# Side-chain recognition between a nanobody and a bacterial RES domain protein

The target was a bacterial RES domain protein: MLDPDNVPAVGPNERLSRFILTKRHVNQETKLPKADAFVPHPYDELSVTRDLDASEQEVWQAGHDVAQQRSKPLMGRCDVIAASYVGQKLKTVPDPVDGNPNHVNVALWPSDKPQQRLIALEIAAVATFVPTPTADLS

The starting nanobody, numbered sequentially like the target, was: EVQLQESGGGLVQAGGSLRLSCAASGSLDNVLFLGWYRQAPGKQREVVAVINTDGRTLYVDSVKGRFTISRDNAKNTVYLQMNSLKPEDTAVYYCNVEFEGDDGREEWGKGTLVTVSS

Here is the predicted structure of the unmutated complex.
């Protein structure tokens, strides 16, 4: 995990993980992400986690922490490279928070809700869903 | 290739106003984002305000309602109007340009100091 007092700008090829807390954000049969996972409701901000200086275990732990804070299950994550957000004229802003120095805010969304949904659809089309690993069931 | 020069910094009393300017030498035709960042002593550089090519703007919460980013395309200049200044706004302010392309190319100015006295 990054040092919260020294976080670099988000690189264009960085993987940004959107944690999925409801099954409705991913098609359960095809495992394809839905636009709903990327809508910046209600504050016109979208929270993601960057993997710079983070292990896979640390990224998943950040997901579990978010799920616990929301009292929701962690279904998985949707991974998108930062350049995909920038291609929609959105800005990937480092935004470290307590317990997650790797937090990033995807900002500069249009205020028009239908336009937000069209952007979210484009992002979903290039996202990869990764289900939460099955821990220690062996 | 593109060079950025900030101006308009200085010493101002709390409650006062300043207008920062950032003049670009070179073409801004392929710009995605123009922005102002600041770095206070002992702190990391933080975003203050950003404007994209569609004119959409982003402000850090602490400056919303007090600061306004704008651009003048004819002059190749971006501005930051800073009103109701507080001692907490004391920092070196940097202009930044981020360009279109897969490499995330950007340019930074050298910075201008803003000091807000109580």
């Amino acid at each position: 995990m990054l040092d919260p007092d020294n976080v670099p700008a988000v690189g264009p090829n960085e993987r940004l993980s959107r944690f999925i807390l409801t099954k409705r954000h991913v098609n359960q049969e095809t495992k394809l992400p839905k636009a709903d996972a990327f809508v910046p409701h209600p504050y016109d901000e979208l929270s993601v986690t960057r993997d710079l200086d983070a292990s896979e275990q640390e990224v998943w732990q950040a997901g579990h922490d978010v799920a616990q804070q929301r009292s929701k299950p962690l279904m998985g994550r949707c991974d998108v490279i930062a350049a995909s957000y920038v291609g929609q004229k959105l800005k990937t802003v480092p935004d470290p928070v307590d317990g997650n120095p790797n937090h990033v805010n995807v900002a500069l969304w249009p205020s028009d809700k239908p336009q937000q949904r069209l952007i979210a659809l484009e992002i979903a089309a290039v996202a990869t869903f990764v289900p939460t690993p099955t821990a220690d069931l062996s | 290739e593109v060079q950025l020069q900030e101006s308009g910094g200085g010493l101002v009393q709390a409650g006062g106003s300043l207008r920062l300017s950032c003049a670009a030498s070179g073409s801004l035709d392929n710009v995605l984002f123009l922005g102002w960042y600041r770095q206070a002593p002992g702190k990391q550089r933080e975003v203050v305000a950003v404007i994209n090519t569609d004119g959409r703007t982003l402000y850090v919460d602490s400056v919303k309602g007090r600061f306004t980013i704008s651009r003048d395309n004819a002059k190749n200049t971006v501005y930051l109007q800073m009103n109701s200044l507080k001692p907490e706004d004391t920092a070196v302010y940097y202009c930044n340009v981020e360009f279109e392309g897969d490499d995330g190319r950007e340019e930074w100015g050298k910075g201008t100091l803003v000091t807000v006295s109580s």

All structures and binding effects described here were inferred by computation, and none was observed experimentally.

Variant 1. The mutation R56->N replaced a CDR2 arginine that hydrogen-bonded to the backbone of target K89 and L108 and rested against target P110. The variant was predicted to bind better and became the parent. Asparagine gave up those hydrogen bonds but lay against the target's L108, W109 and P110. A compact, neutral side chain may have fitted this loop better than a long cation close to target K89.

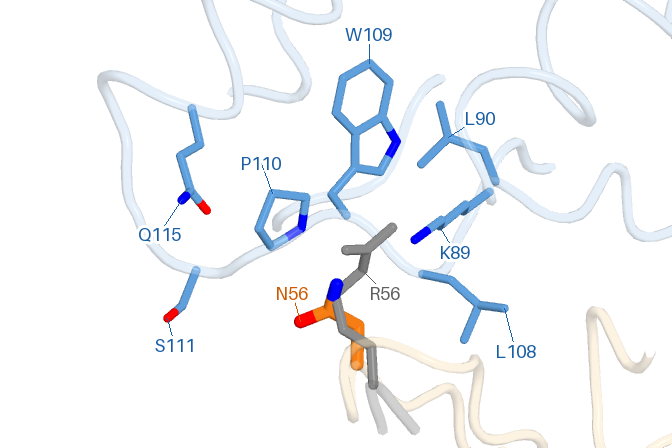
R56->N beside target K89, L108, W109 and P110, with the old side chain gray, the new one orange and target residues blue. Only one of the repeated predictions is pictured each time, with dashes for its possible hydrogen bonds; the text follows the consensus of the predictions, so the two can differ.

Variant 2. F33->V altered a CDR1 ring that touched target V86, K89, L90, K91 and L108. Predicted binding was much worse, and no reliable bound arrangement emerged. Valine was probably too small to span this patch of aliphatic residues and lysine stems.

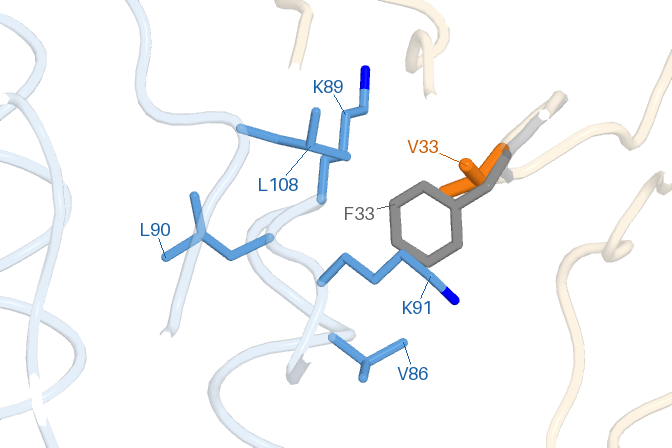
F33->V, overlaid on the parent's pose, with target V86, K89, L90, K91 and L108.

Variant 3. In CDR2, N52 formed a hydrogen bond with the backbone of target K89. With N52->H, the nanobody was predicted to bind much worse and could not be placed on the target with confidence. The bulkier, rigid imidazole may have been unable to reproduce the amide's bonding geometry.

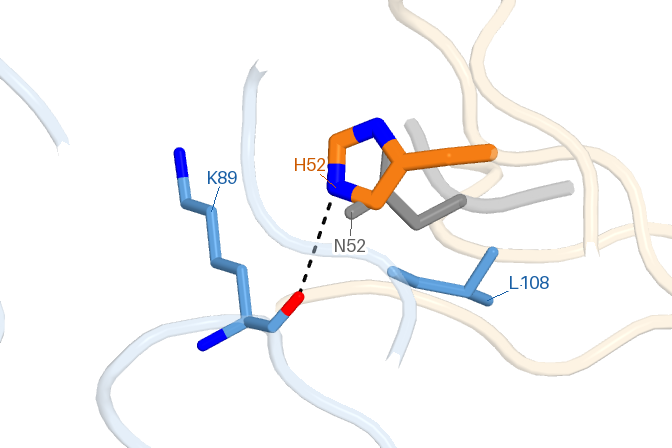
N52->H near target K89 and L108.

Variant 4. V50->T put a hydroxyl in place of a methyl group on a CDR2 residue that contacted target K91 and L108. This variant was predicted to bind worse than the parent. Threonine kept the same neighbours, so the likely cost was a polar group shielded from water without a good bonding partner.

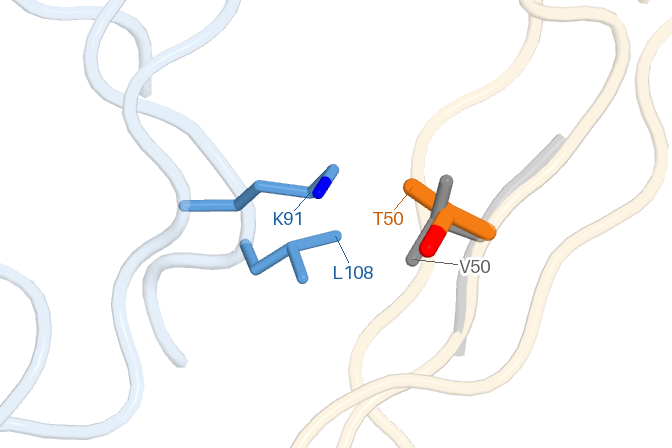
V50->T with target K91 and L108.

Variant 5. E98->R reversed the charge of a CDR3 residue that made a salt bridge with target K91. The prediction was for much worse binding, with no dependable model of the complex. The mutation presumably turned an attraction into a repulsion between positive charges.

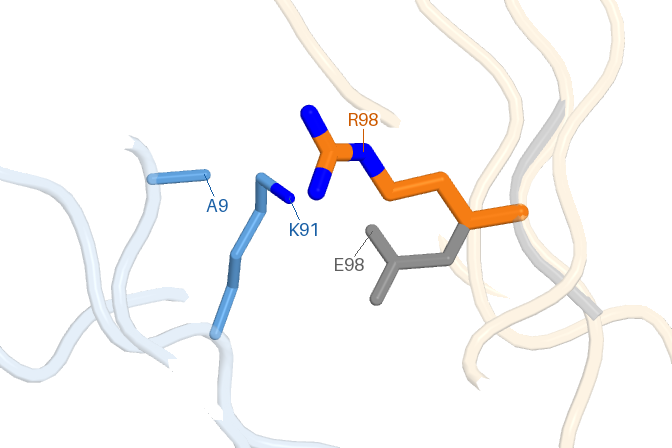
E98->R, superimposed on the parent's pose, with target A9 and K91.

Variant 6. N56->S shortened the CDR2 side chain lying against target L108, W109 and P110. It was predicted to bind much worse, and its position on the target was uncertain. Serine may have lacked the reach to cover this loop.

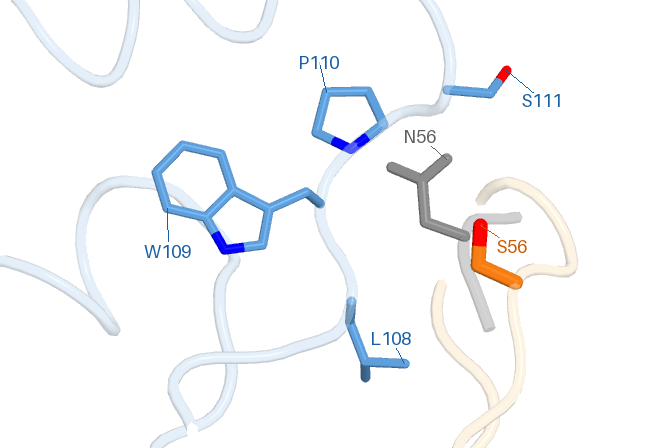
N56->S beside target L108, W109, P110 and S111.

Variant 7. T53->S removed a methyl group from a CDR2 residue that only grazed target K89 in the parent. Better binding was predicted, and the mutation was carried forward. Serine hydrogen-bonded to K89, as threonine had in the starting design. Without the branch, the hydroxyl may have turned toward the lysine more easily.

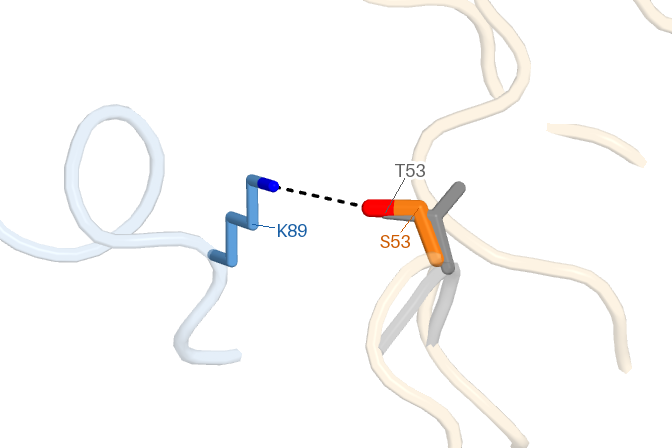
T53->S next to target K89.

Variant 8. L58->G removed a CDR2 side chain that lay against target A107 and L108. The variant was predicted to bind worse. Glycine retained only a marginal contact with L108, although binder V50 and N52 gained contact with that residue. These gains apparently did not make up for the lost hydrophobic cover.

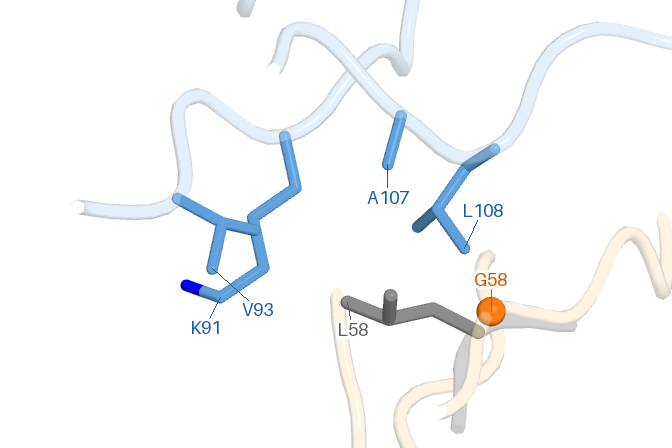
L58->G with target K91, V93, A107 and L108.

Variant 9. G104->F added an aromatic ring at a CDR3 position that had no persistent contact with the target. The result was predicted to bind better and became the new parent. The ring settled against the target's loop residues V10, G11 and P12 or their immediate surroundings, with contacts to G11 and P12 and to helical A83 and V86. It probably extended the interface by burying a largely nonpolar patch that glycine had left unused.

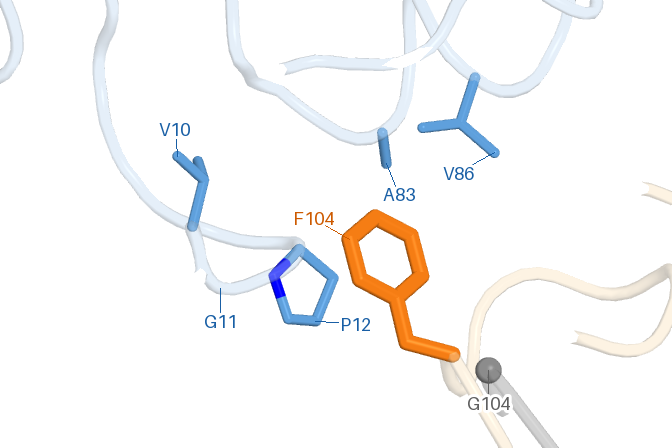
G104->F with target V10, G11, P12, A83 and V86.

Variant 10. D102->I exchanged an acid for a hydrophobic residue at a CDR3 position that just brushed target P12. Predicted binding was essentially unchanged, so the parent was retained. Isoleucine made equally faint contact with P12, suggesting that the position was too peripheral for its chemistry to matter.

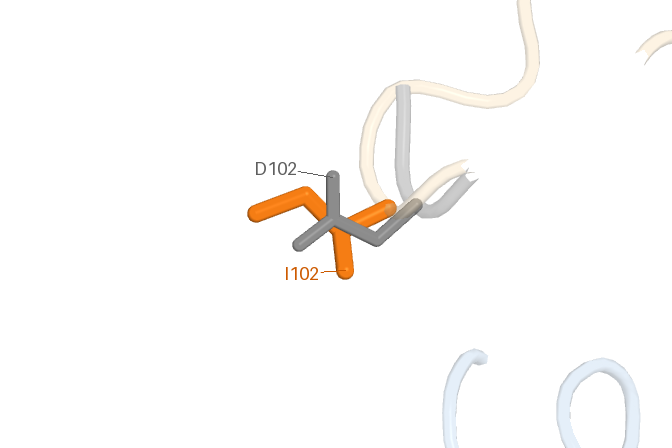
D102->I, with no target residue near enough to be drawn.

Variant 11. The parent's L58 touched target K91, A107 and L108, and L58->M replaced it with an unbranched chain. This variant was predicted to bind better and took over as parent. Methionine contacted A107 and L108 but not K91, while binder V50 gained contact with L108. The contacts alone did not explain the gain, though a flexible chain may have let these nonpolar groups fit together more closely.

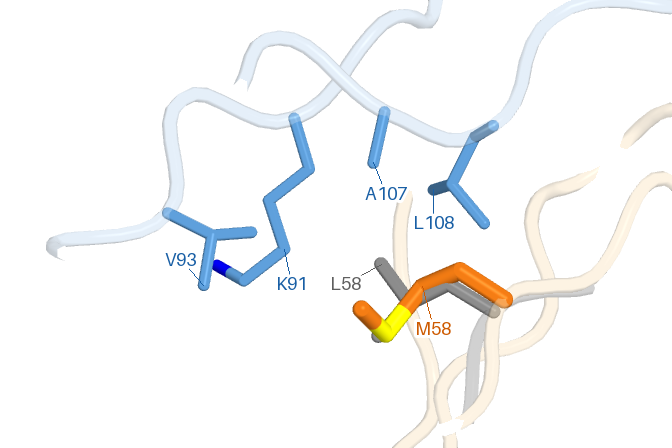
L58->M with target K91, V93, A107 and L108.

Variant 12. N56->R restored the original arginine where asparagine now rested on target W109 and P110. The reversion was predicted to bind worse. Arginine hydrogen-bonded to the backbone of target Q88, K89 and L108 and touched P110, but no longer reached W109. Binder N52 gained contact with L108, binder V50 lost it, and the salt bridge between framework K64 and target E45 disappeared. The added hydrogen bonds seemed to come at the expense of the fit elsewhere.

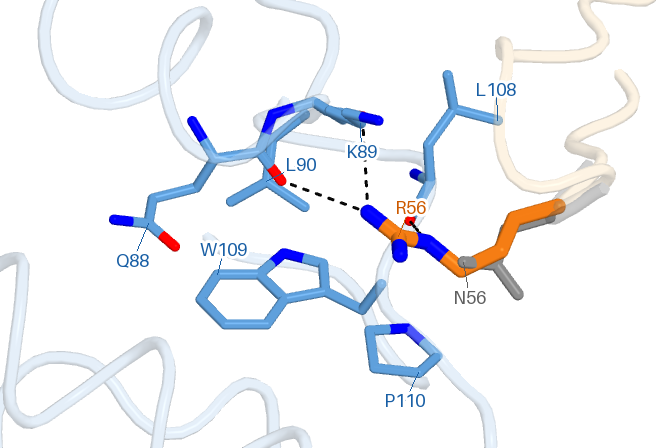
N56->R with target Q88, K89, L108, W109 and P110.

Variant 13. L32->Q made a polar residue of a CDR1 leucine that leaned against target K89. The variant was predicted to bind about as well as the parent and was not adopted. Glutamine kept that contact and added a hydrogen bond to the backbone of target V86. The bond may only have repaid the cost of drawing an amide out of water.

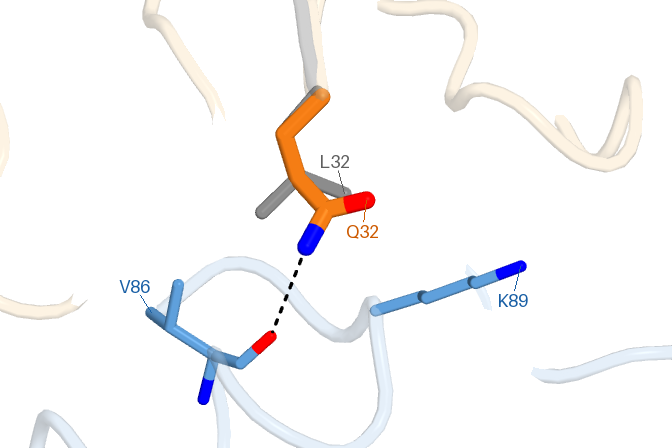
L32->Q near target V86 and K89.

Variant 14. N56->T placed a branched hydroxyl residue at the CDR2 contact with target W109 and P110. Much worse binding was predicted. Threonine touched only target L108. Together with the serine and arginine results, this suggested a need for asparagine's intermediate length and flat amide, which had reached both W109 and P110.

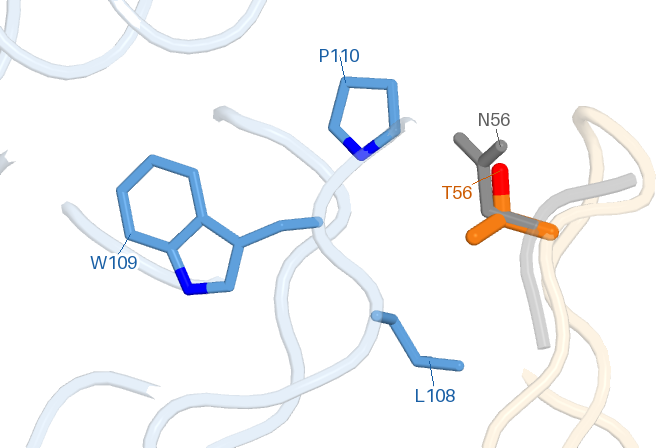
N56->T beside target L108, W109 and P110.

Variant 15. D102->I was applied to the parent carrying M58, in which the aspartate lightly touched target P12 and A83. Again there was no appreciable change in predicted binding, and the aspartate stayed. Isoleucine now lay against A83, but this small contact at the rim apparently added little.

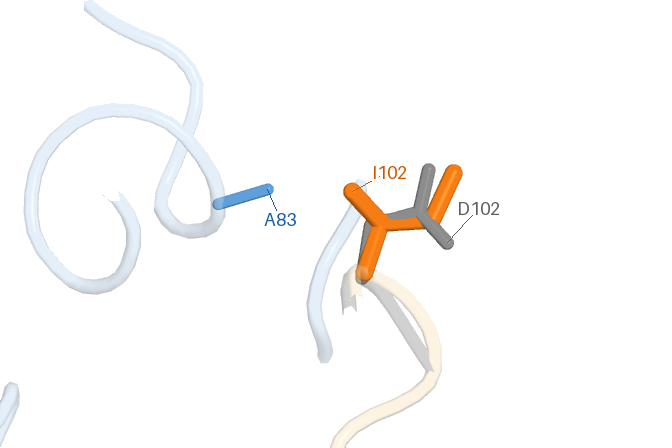
D102->I next to target A83.

Variant 16. F33->I substituted a branched aliphatic chain for the CDR1 ring contacting target V86, K89, L90, K91 and L108. It was predicted to bind much worse. Isoleucine kept these neighbours except L90, but the wider interface shifted. Binder L32 met target V86, and binder Y37 and K43 hydrogen-bonded to target K91 and the D5 backbone, respectively. Meanwhile, binder Q44 lost its bond to the target V7 backbone, and binder N56 left W109 and P110. As with valine, hydrophobicity alone seemed insufficient, and the broad ring probably helped set the whole binding orientation.

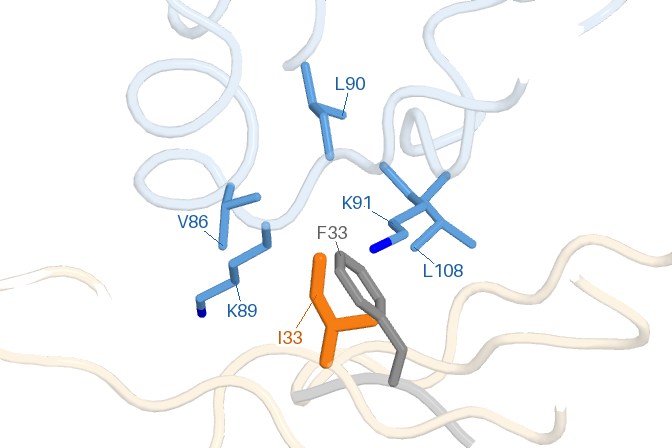
F33->I with target V86, K89, L90, K91 and L108.

Variant 17. F104->D introduced an acid in place of the CDR3 ring, which in this parent covered target V10, G11, P12, A82, A83 and V86. The variant was predicted to bind worse. Like the original glycine, aspartate made no lasting contact with the target, probably because a short, charged side chain favored water over this nonpolar patch.

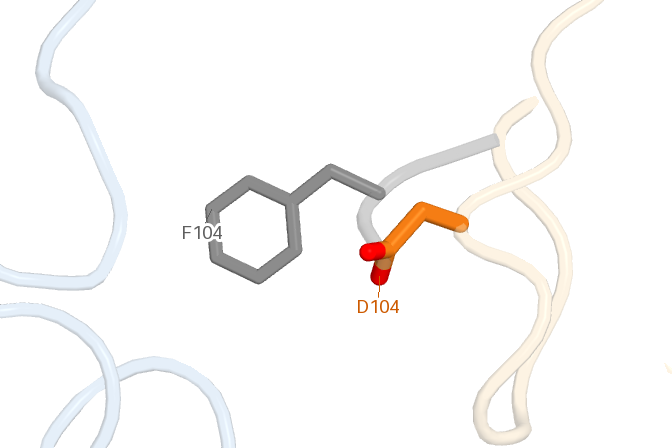
F104->D, with the parent overlaid on the variant's pose and no target residue close enough to be drawn.

The best design overall was variant 11, which carried T53->S/R56->N/L58->M/G104->F. It was predicted to bind much better than the starting nanobody, and its interface was modelled with confidence.

Its sequence was: EVQLQESGGGLVQAGGSLRLSCAASGSLDNVLFLGWYRQAPGKQREVVAVINSDGNTMYVDSVKGRFTISRDNAKNTVYLQMNSLKPEDTAVYYCNVEFEGDDFREEWGKGTLVTVSS

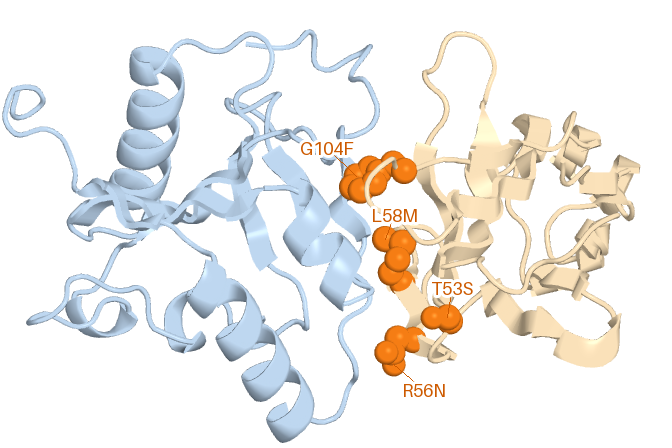
The final complex, with the target pale blue, the nanobody pale orange and the side chains that differ from the start as orange spheres.

The predictions favored a binder that combined nonpolar cover with polar partners for the target's K89 and K91. An aromatic ring at binder position 33 covered the patch formed by these lysines and target V86, L90 and L108, and another at 104 lay between the target's V10–P12 loop and its A82–V86 helix. Binder V50 against target K91 and L108, and a flexible hydrophobic M58 against target A107 and L108, completed the cover.

Among polar residues, the models favored an acid at binder position 98 for target K91, a compact amide at 52 for the K89 backbone and a small hydroxyl at 53 for K89. Asparagine was the preferred residue at 56, against target W109 and P110. Binder D54 also formed a salt bridge with target K89, Q44 bonded to the target V7 backbone, and K64 paired with target E45 despite the like charge of binder D61 nearby, but none of these positions was varied. Binder positions 32 and 102 tolerated the substitutions tried without predicted benefit.

The changes to avoid in the binder, according to the predictions, were smaller aliphatic residues at 33, histidine at 52, a positive charge at 98, and serine or threonine at 56. Lesser penalties came with a hydroxyl at 50, arginine at 56, glycine at 58, and glycine or an acid at 104.